# Notebook: a nanobody on the ORF076 strand surface

The site on ORF076 poses a mixed chemical problem. Its centre is a run of strand residues with greasy and aromatic side chains, which call for nonpolar partners. Around that centre lie two neighbouring glutamates, a pair of loop serines and a lysine, and the exposed backbone offers further hydrogen bonds. A binder has to cover the greasy part without burying polar groups that go unsatisfied.

The binder is a nanobody, a single antibody domain with three variable loops (CDR1 to CDR3) on a conserved framework. Everything here is computed: a prediction model's view of each interface, not a laboratory measurement, supplies both the structures and the verdicts. Residues are numbered sequentially along each chain.

Target, ORF076 (possibly one domain of it): MPIMLYYLNSEPRGNNYEVHSEECEYLPSSSHREFLGAFYDCQEAVQKAKNLHPSFKIDGCFFCSRDCHQF

Starting nanobody: QVQLQESGGGLVQAGGSLRLSCAASGTTSRIIYRGWYRQAPGKEREFVATITLSGSTRYADSVKGRFTISRDNAKNTVYLQMNSLKPEDTAVYYCAVVLLSDLTELYWGQGTQVTVSS

In silico complex, binder last:
């Protein structure tokens, strides 16, 4: 898997905050997302988001981070 | 502190070509991500293209087949060859890098204006 930039929604979708890769069609606007870092896969990005936001329910976007989509 | 200098922007007629450059300096850390983004007036900055250390490339769908990202490691420079330009490509183009020393810090250039007239 090539390294990509990953972002987290600043606003939840339903009860979940979603992780998106930089090329995602559903990437929130720049004012509504938080940069997580450069990672090889969404699992690393999800773990970073959980570390930054322990109280958030973190999910992968169904379209761009399907391996991390659980909810 | 890494510094990024974009160049090569300008005014071009639809169907024309431009080649953008982004030279990186001021760091001893390895650059593990190199990319191009663009921002049109009133729109969000959007992904355009990236090249990895291994030379793998990825492109936004809107530029596939028209734009080519490449690099010259000896010059620590990344390029964006833009062919078959359309008015919709009008934007400020930014290069972006991530250093191995901190995968959570994204560095941006100042941007270079590309204007495509019909």

In the starting model, binder Tyr33 (CDR1) sits against target Ile3, Leu5 and Glu22 and hydrogen-bonds to Glu22. Binder Arg58 (CDR2) lies on Met4 and forms salt bridges with Glu22 and Glu23. Binder Leu106 (CDR3) covers Leu5 and Phe35, while the backbone of Leu103 pairs with that of target Ala38. The framework adds Tyr37, Glu44 and Phe47, which meet Leu5 and Glu22, Ser29 and Ser30, and the two glutamates respectively. Each mutant below is compared with the incumbent, the best design so far.

## Thr52Asp

This substitution is in CDR2, close to the target's first loop. Thr52Asp is likely, relative to the incumbent, beneficial for binding the target, and it is carried forward. Thr52 makes only slight contact with target Pro2 and Ile3. Asp52 reaches the same place and hydrogen-bonds to the backbone of Ile3, while binder Arg58 now also rests on Glu23. The likely reason is that a short, charged side chain makes a polar bond to exposed backbone where threonine makes none.

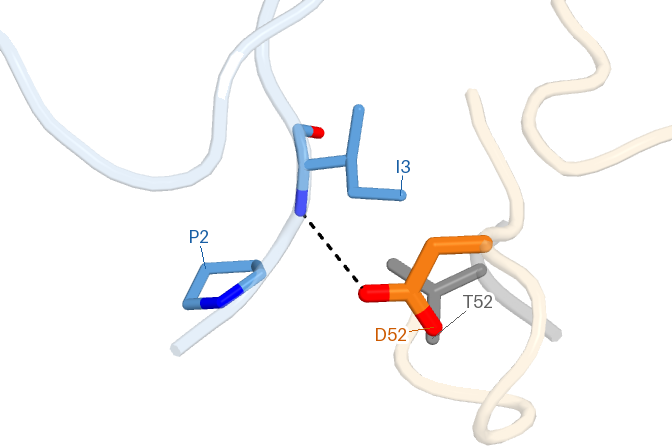
Close-up of Thr52Asp, with the old side chain in gray, the new one in orange and target residues Pro2 and Ile3 in blue. Dashes in these pictures mark polar contacts in a single prediction; some don't hold up in repeat predictions, and the text doesn't count them.

## Thr104Met/Glu105Met

Both substitutions fall in CDR3, over the strand that carries Phe35. In comparison to the incumbent, the binder carrying Thr104Met/Glu105Met shows a predicted loss of affinity for the target, and it is set aside. Thr104 lightly touches target Phe35, Leu36, Gly37 and Lys48; Met104 settles on Lys48 alone. Residue 105 grazes Phe35 before and after. Arg58 also loses its packing on Glu23. One possible reason is that a greasy methionine gains little beside a charged lysine, but the two changes come together and neither can be blamed separately.

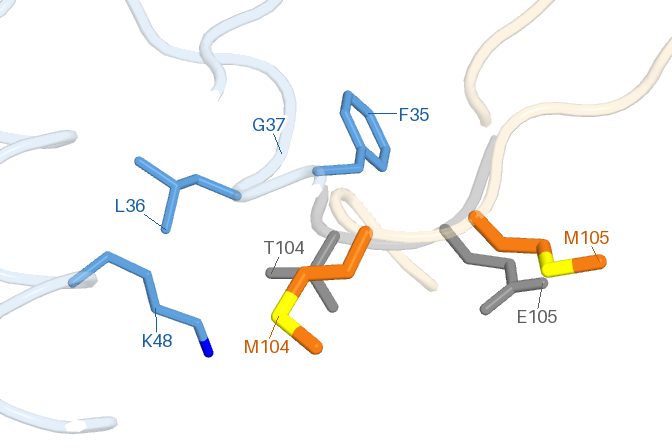
Close-up of Thr104Met/Glu105Met with target residues Phe35, Leu36, Gly37 and Lys48.

## Arg58Thr

Position 58 is in CDR2, facing Met4 and the glutamate pair. Arg58Thr leaves the nanobody an equally good binder by prediction, so the incumbent stays. Arg58 lies on target Met4 and Glu23 and has salt bridges to both Glu22 and Glu23. Thr58 keeps only Met4. In partial exchange, Asp52 now packs on Ile3 and Ser56 on Pro2. It seems that the salt bridges, though they look attractive, add little here in the model's estimate.

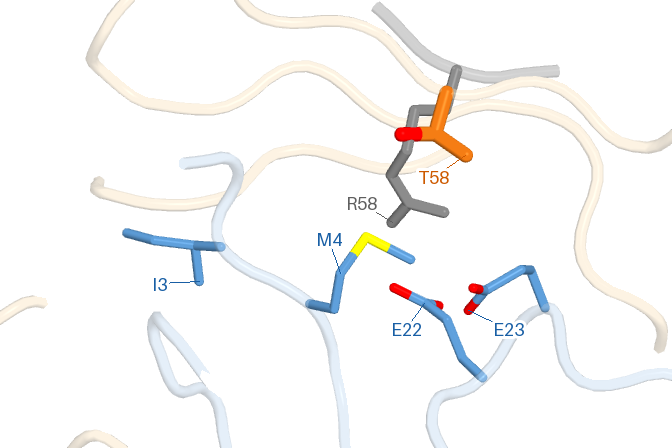
Close-up of Arg58Thr with target residues Ile3, Met4, Glu22 and Glu23.

## Tyr33Val

Tyr33 is the CDR1 residue that spans both the greasy centre and its acidic edge. Tyr33Val is likely, relative to the incumbent, detrimental to binding the target, and it is not kept. Tyr33 covers target Ile3, Leu5 and Glu22 and hydrogen-bonds to Glu22, whereas Val33 holds on to Ile3 only. Binder Tyr37 moves onto Glu22, but Ile32 loses Ile3, and Arg58 loses its salt bridge with Glu22 and its packing on Glu23. The probable reason is size and polarity: valine is too small to cover the same area and has no hydroxyl group.

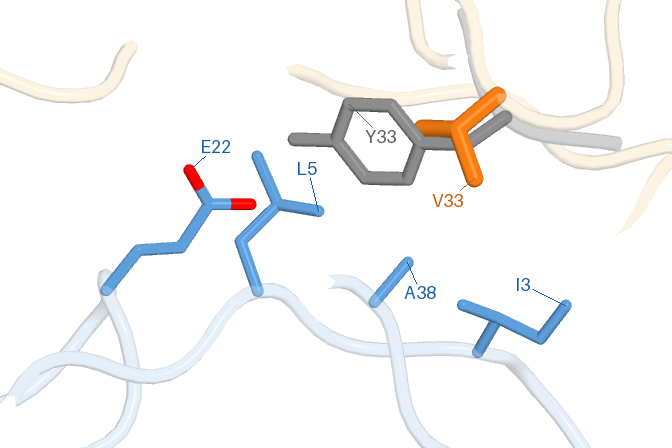
Close-up of Tyr33Val with target residues Ile3, Leu5, Glu22 and Ala38.

## Glu105Gln/Leu106Ile

These neighbours are in CDR3, above target Leu5 and Phe35. In comparison to the incumbent, the binder carrying Glu105Gln/Leu106Ile shows a predicted gain in affinity for the target, and both changes are carried forward. Their own contacts hardly alter: residue 105 still brushes Phe35, and residue 106 still covers Leu5 and Phe35. Elsewhere, binder Thr50 picks up Met4 and Asp52 packs on Pro2 and Ile3, while Arg58 gives up its salt bridge with Glu22. The pair removes a negative charge and reshapes a greasy side chain, but the contacts don't show which change matters.

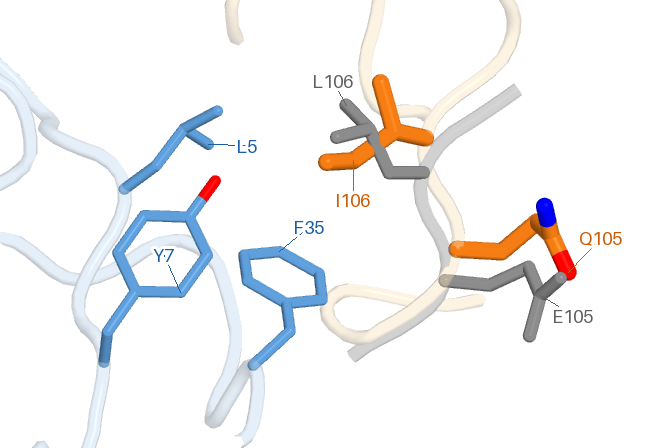
Close-up of Glu105Gln/Leu106Ile with target residues Leu5, Tyr7 and Phe35.

## Ile106Thr

The same CDR3 position is tested with a smaller, polar residue. Ile106Thr leaves the nanobody a much weaker binder by prediction, and the incumbent is retained. Ile106 packs firmly on target Leu5 and Phe35; Thr106 only skims them. Threonine shares isoleucine's branched shape but has less nonpolar surface and carries a hydroxyl group, so the likely cost is lost greasy contact at the centre of the site.

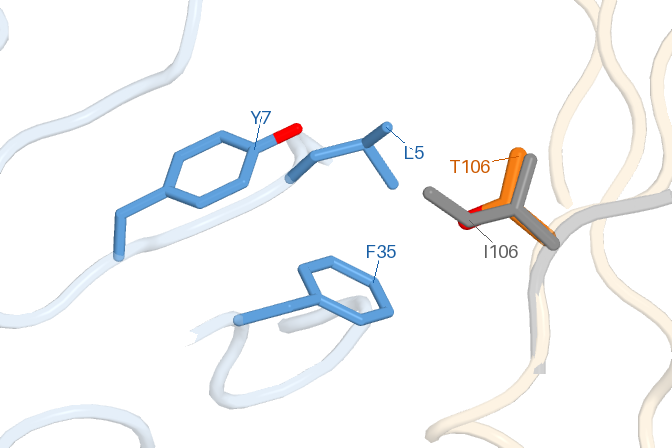
Close-up of Ile106Thr with target residues Leu5, Tyr7 and Phe35.

## Ile106Arg

Here position 106 receives a long, positively charged side chain. Ile106Arg is likely, relative to the incumbent, detrimental to binding the target, so it goes no further. Arg106 still lies on target Phe35 and adds Tyr7, with a hydrogen bond to it, but Leu5 is no longer covered. At the framework edge, binder Glu44 stops packing on Ser29. The new bond apparently doesn't repay the expense of placing a charge where a nonpolar side chain had met two nonpolar partners.

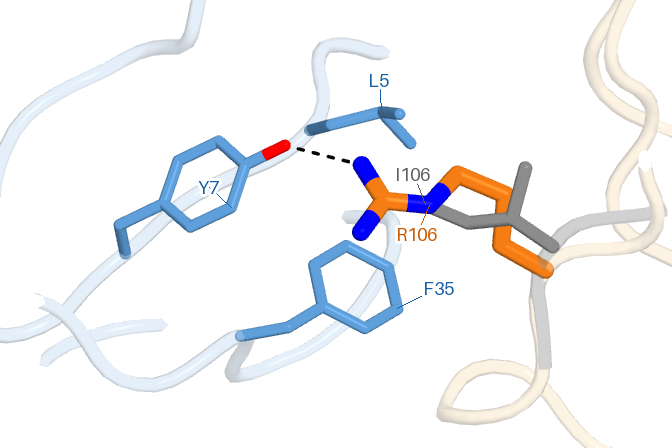
Close-up of Ile106Arg with target residues Leu5, Tyr7 and Phe35.

## Asp52Tyr

This substitution returns to the CDR2 residue beside target Pro2 and Ile3. In comparison to the incumbent, the binder carrying Asp52Tyr shows a large predicted loss of affinity for the target, and Asp52 stays. Asp52 packs on both residues and hydrogen-bonds to the backbone of Ile3. The model can't place Tyr52 reliably, so no replacement contacts can be named. A plausible reading is that the bulky ring doesn't fit where the small acid did.

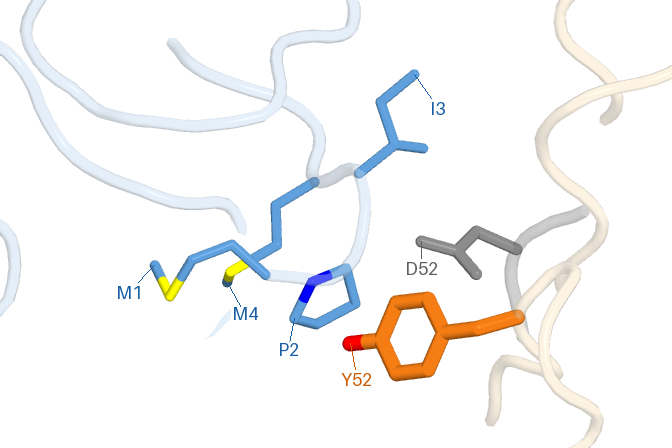
Close-up of Asp52Tyr with target residues Met1, Pro2, Ile3 and Met4.

## Thr104Ser

This CDR3 substitution removes a single methyl group. Thr104Ser leaves the nanobody a weaker binder by prediction, and Thr104 remains. On paper the contacts improve: Thr104 only touches target Phe35, Leu36, Gly37 and Lys48 lightly, while Ser104 hydrogen-bonds to the backbone of Leu36 and to Lys48. The one loss seen elsewhere is binder Thr50's packing on Met4. These contacts don't account for the result, a reminder that more hydrogen bonds need not mean a better predicted binder.

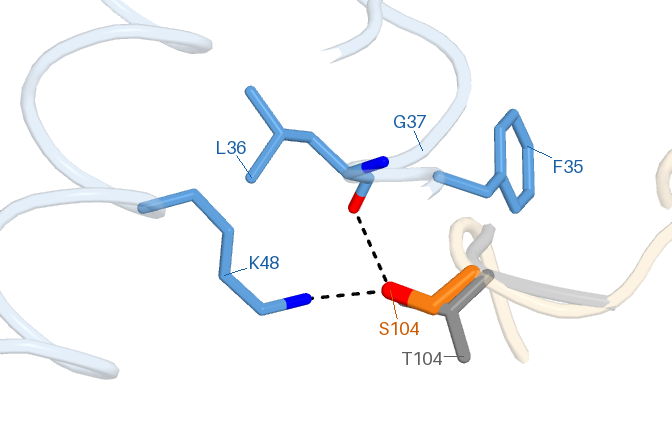
Close-up of Thr104Ser with target residues Phe35, Leu36, Gly37 and Lys48.

## Asp52Phe

CDR2 position 52 now takes an aromatic side chain with no polar group. Asp52Phe is likely, relative to the incumbent, strongly detrimental to binding the target, and it is dropped. Phe52 finds greasy company on target Pro2 and Met4, but the hydrogen bond to the Ile3 backbone is gone. Its neighbours suffer too: Tyr33 loses Ile3, Ser56 loses Pro2 and Arg58 loses Met4. The large ring probably displaces contacts that the small aspartate leaves room for.

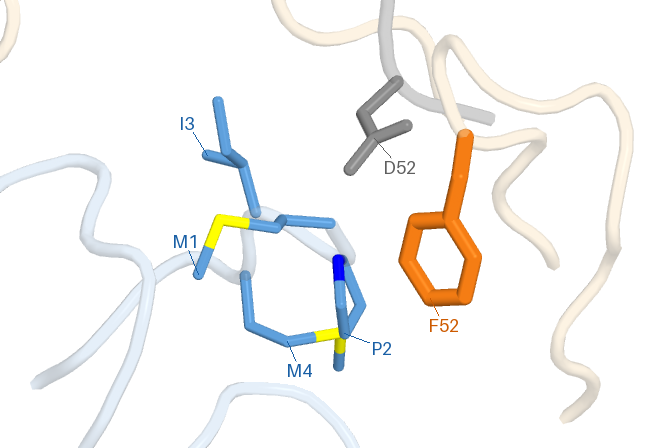
Close-up of Asp52Phe with target residues Met1, Pro2, Ile3 and Met4.

## Thr104Trp

The largest natural side chain goes into CDR3 position 104. In comparison to the incumbent, the binder carrying Thr104Trp shows a predicted loss of affinity for the target, and Thr104 is kept. Trp104 packs on target Phe39 and Lys48, more than threonine's light touches achieve, and binder Tyr33 gains Met4. Thr50 loses Met4. The contacts alone don't explain why the extra surface fails to help.

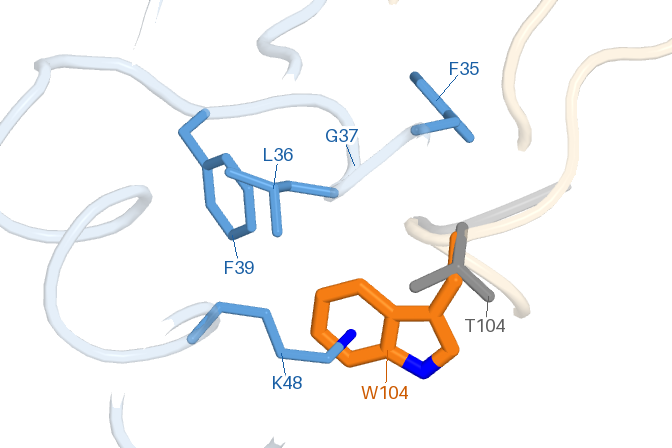
Close-up of Thr104Trp with target residues Phe35, Leu36, Gly37, Phe39 and Lys48.

## Thr104Asn/Ile106Leu

Two CDR3 positions change together, one polar and one greasy. Thr104Asn/Ile106Leu leaves the nanobody a weaker binder by prediction, so neither change is adopted. Asn104 hydrogen-bonds to the backbone of target Leu36 and to Lys48, and packs on Lys48. Leu106 covers Leu5 and Phe35 just as Ile106 does. Meanwhile Thr50 loses Met4 and Ser56 loses Pro2. The local contacts look sound, so the decline is unexplained, and it can't be assigned to either substitution.

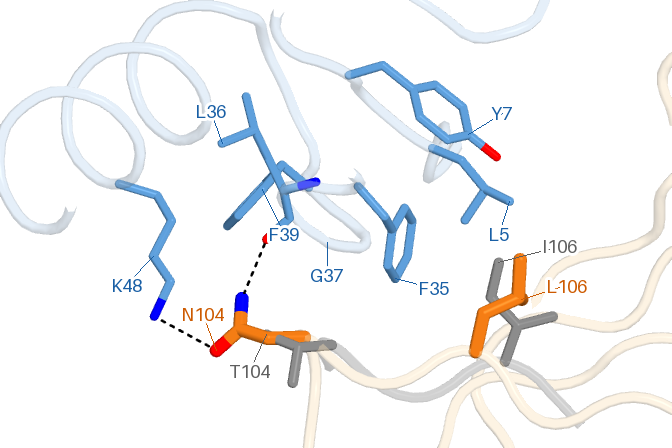
Close-up of Thr104Asn/Ile106Leu with target residues Leu5, Tyr7, Phe35, Leu36, Gly37, Phe39 and Lys48.

## Arg58Lys

In CDR2, one positively charged side chain replaces another. Arg58Lys is likely, relative to the incumbent, beneficial for binding the target, and Lys58 is carried forward. Arg58 lies on target Pro2 and Met4 and has a salt bridge with Glu23. Lys58 packs on Met4 and Glu23, with no salt bridge seen in the model. Since the charge is unchanged and the contacts are no richer, they give no clear reason for the gain.

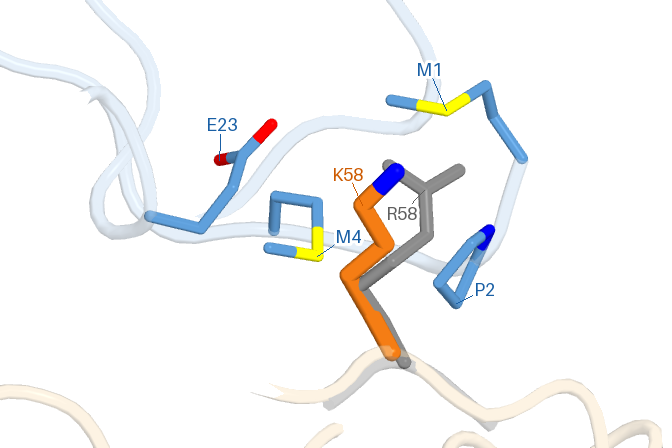
Close-up of Arg58Lys with target residues Met1, Pro2, Met4 and Glu23.

## Leu99Ala

Leu99 belongs to CDR3 but has no steady contact with the target. In comparison to the incumbent, the binder carrying Leu99Ala shows no predicted change in affinity for the target, and the incumbent stands. Ala99 has no steady contact either. Trimming a side chain that doesn't take part in the interface would be expected to matter little.

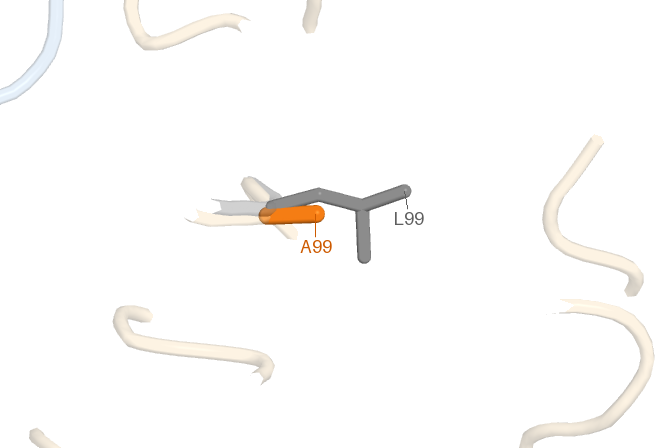
Close-up of Leu99Ala, where no target residue is close enough to be drawn.

## Asp52Arg

CDR2 position 52 is given the opposite charge. Asp52Arg leaves the nanobody a much weaker binder by prediction, and Asp52 is retained. The aspartate's packing on target Pro2 and Ile3 and its bond to the Ile3 backbone have no identifiable successor, because Arg52 can't be placed with confidence. The longer, oppositely charged side chain seems unable to do the aspartate's job.

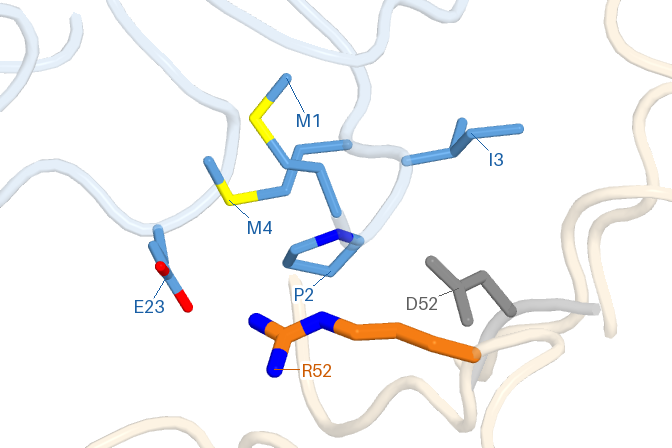
Close-up of Asp52Arg with target residues Met1, Pro2, Ile3, Met4 and Glu23.

## Lys58Ala

The CDR2 lysine is cut back to a methyl group. Lys58Ala is likely, relative to the incumbent, neutral for binding the target, and Lys58 stays in place. Lys58 rests on target Met4 and Glu23; Ala58 rests on Pro2 and Met4, giving up the glutamate. This suggests that a positive charge near Glu23 isn't essential, and that modest contact with Met4 is enough.

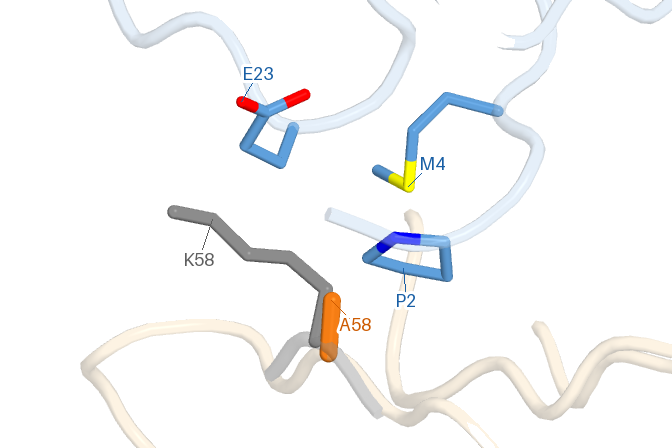
Close-up of Lys58Ala with target residues Pro2, Met4 and Glu23.

## Arg30Ser/Ile32Leu

Both substitutions are in CDR1. In comparison to the incumbent, the binder carrying Arg30Ser/Ile32Leu shows no predicted change in affinity for the target, and neither is adopted. Residue 30 has no steady target contact as arginine or serine. Residue 32 packs on target Ile3 as isoleucine or leucine, two nonpolar side chains of equal size, so the similar result is unsurprising.

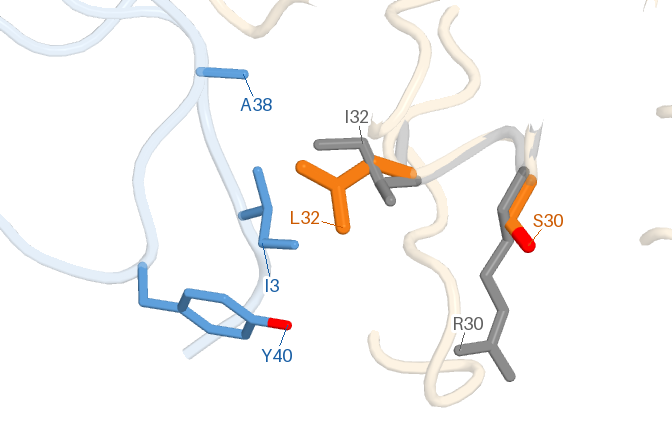
Close-up of Arg30Ser/Ile32Leu with target residues Ile3, Ala38 and Tyr40.

## The design that stands

The overall best is the mutant with Thr52Asp, Arg58Lys, Glu105Gln and Leu106Ile. It is predicted to be a far better binder than the starting nanobody, though its modelled interface earns only moderate confidence.

Final nanobody: QVQLQESGGGLVQAGGSLRLSCAASGTTSRIIYRGWYRQAPGKEREFVATIDLSGSTKYADSVKGRFTISRDNAKNTVYLQMNSLKPEDTAVYYCAVVLLSDLTQIYWGQGTQVTVSS

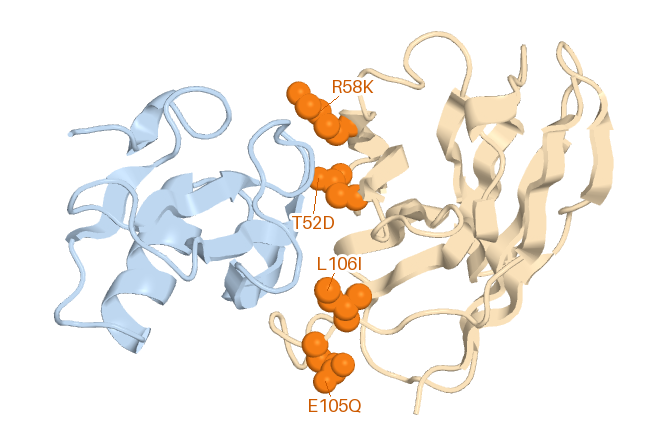
The whole final complex, with the target in pale blue, the binder in pale orange and the side chains that differ from the start as orange spheres.

## What this target wants from a binder

The predictions favor a small acidic side chain at binder position 52, where aspartate bonds to the backbone of target Ile3. Tyrosine, phenylalanine and arginine there all come with large predicted losses. Position 106 needs a nonpolar side chain over Leu5 and Phe35: threonine and arginine both fare worse. Isoleucine is the present choice, but its advantage over leucine is unproven, since each comparison includes a second change.

At position 33, tyrosine serves both the greasy centre and Glu22, and valine is a poor substitute. Position 104 is best left as threonine. Serine and tryptophan each do worse alone, as do methionine and asparagine in pairs, even where contacts increase. Position 58 is tolerant: lysine is favored over arginine, yet alanine matches lysine, so salt bridges to the glutamates shouldn't be pursued for their own sake.

Position 32 appears to accept either isoleucine or leucine against Ile3, and position 99 can be trimmed without predicted cost. The framework contacts from Tyr37, Glu44 and Phe47, and the CDR3 contacts of Val98 and Leu103 with Ala38, persist in the final model. They were never varied, so their importance remains an open question.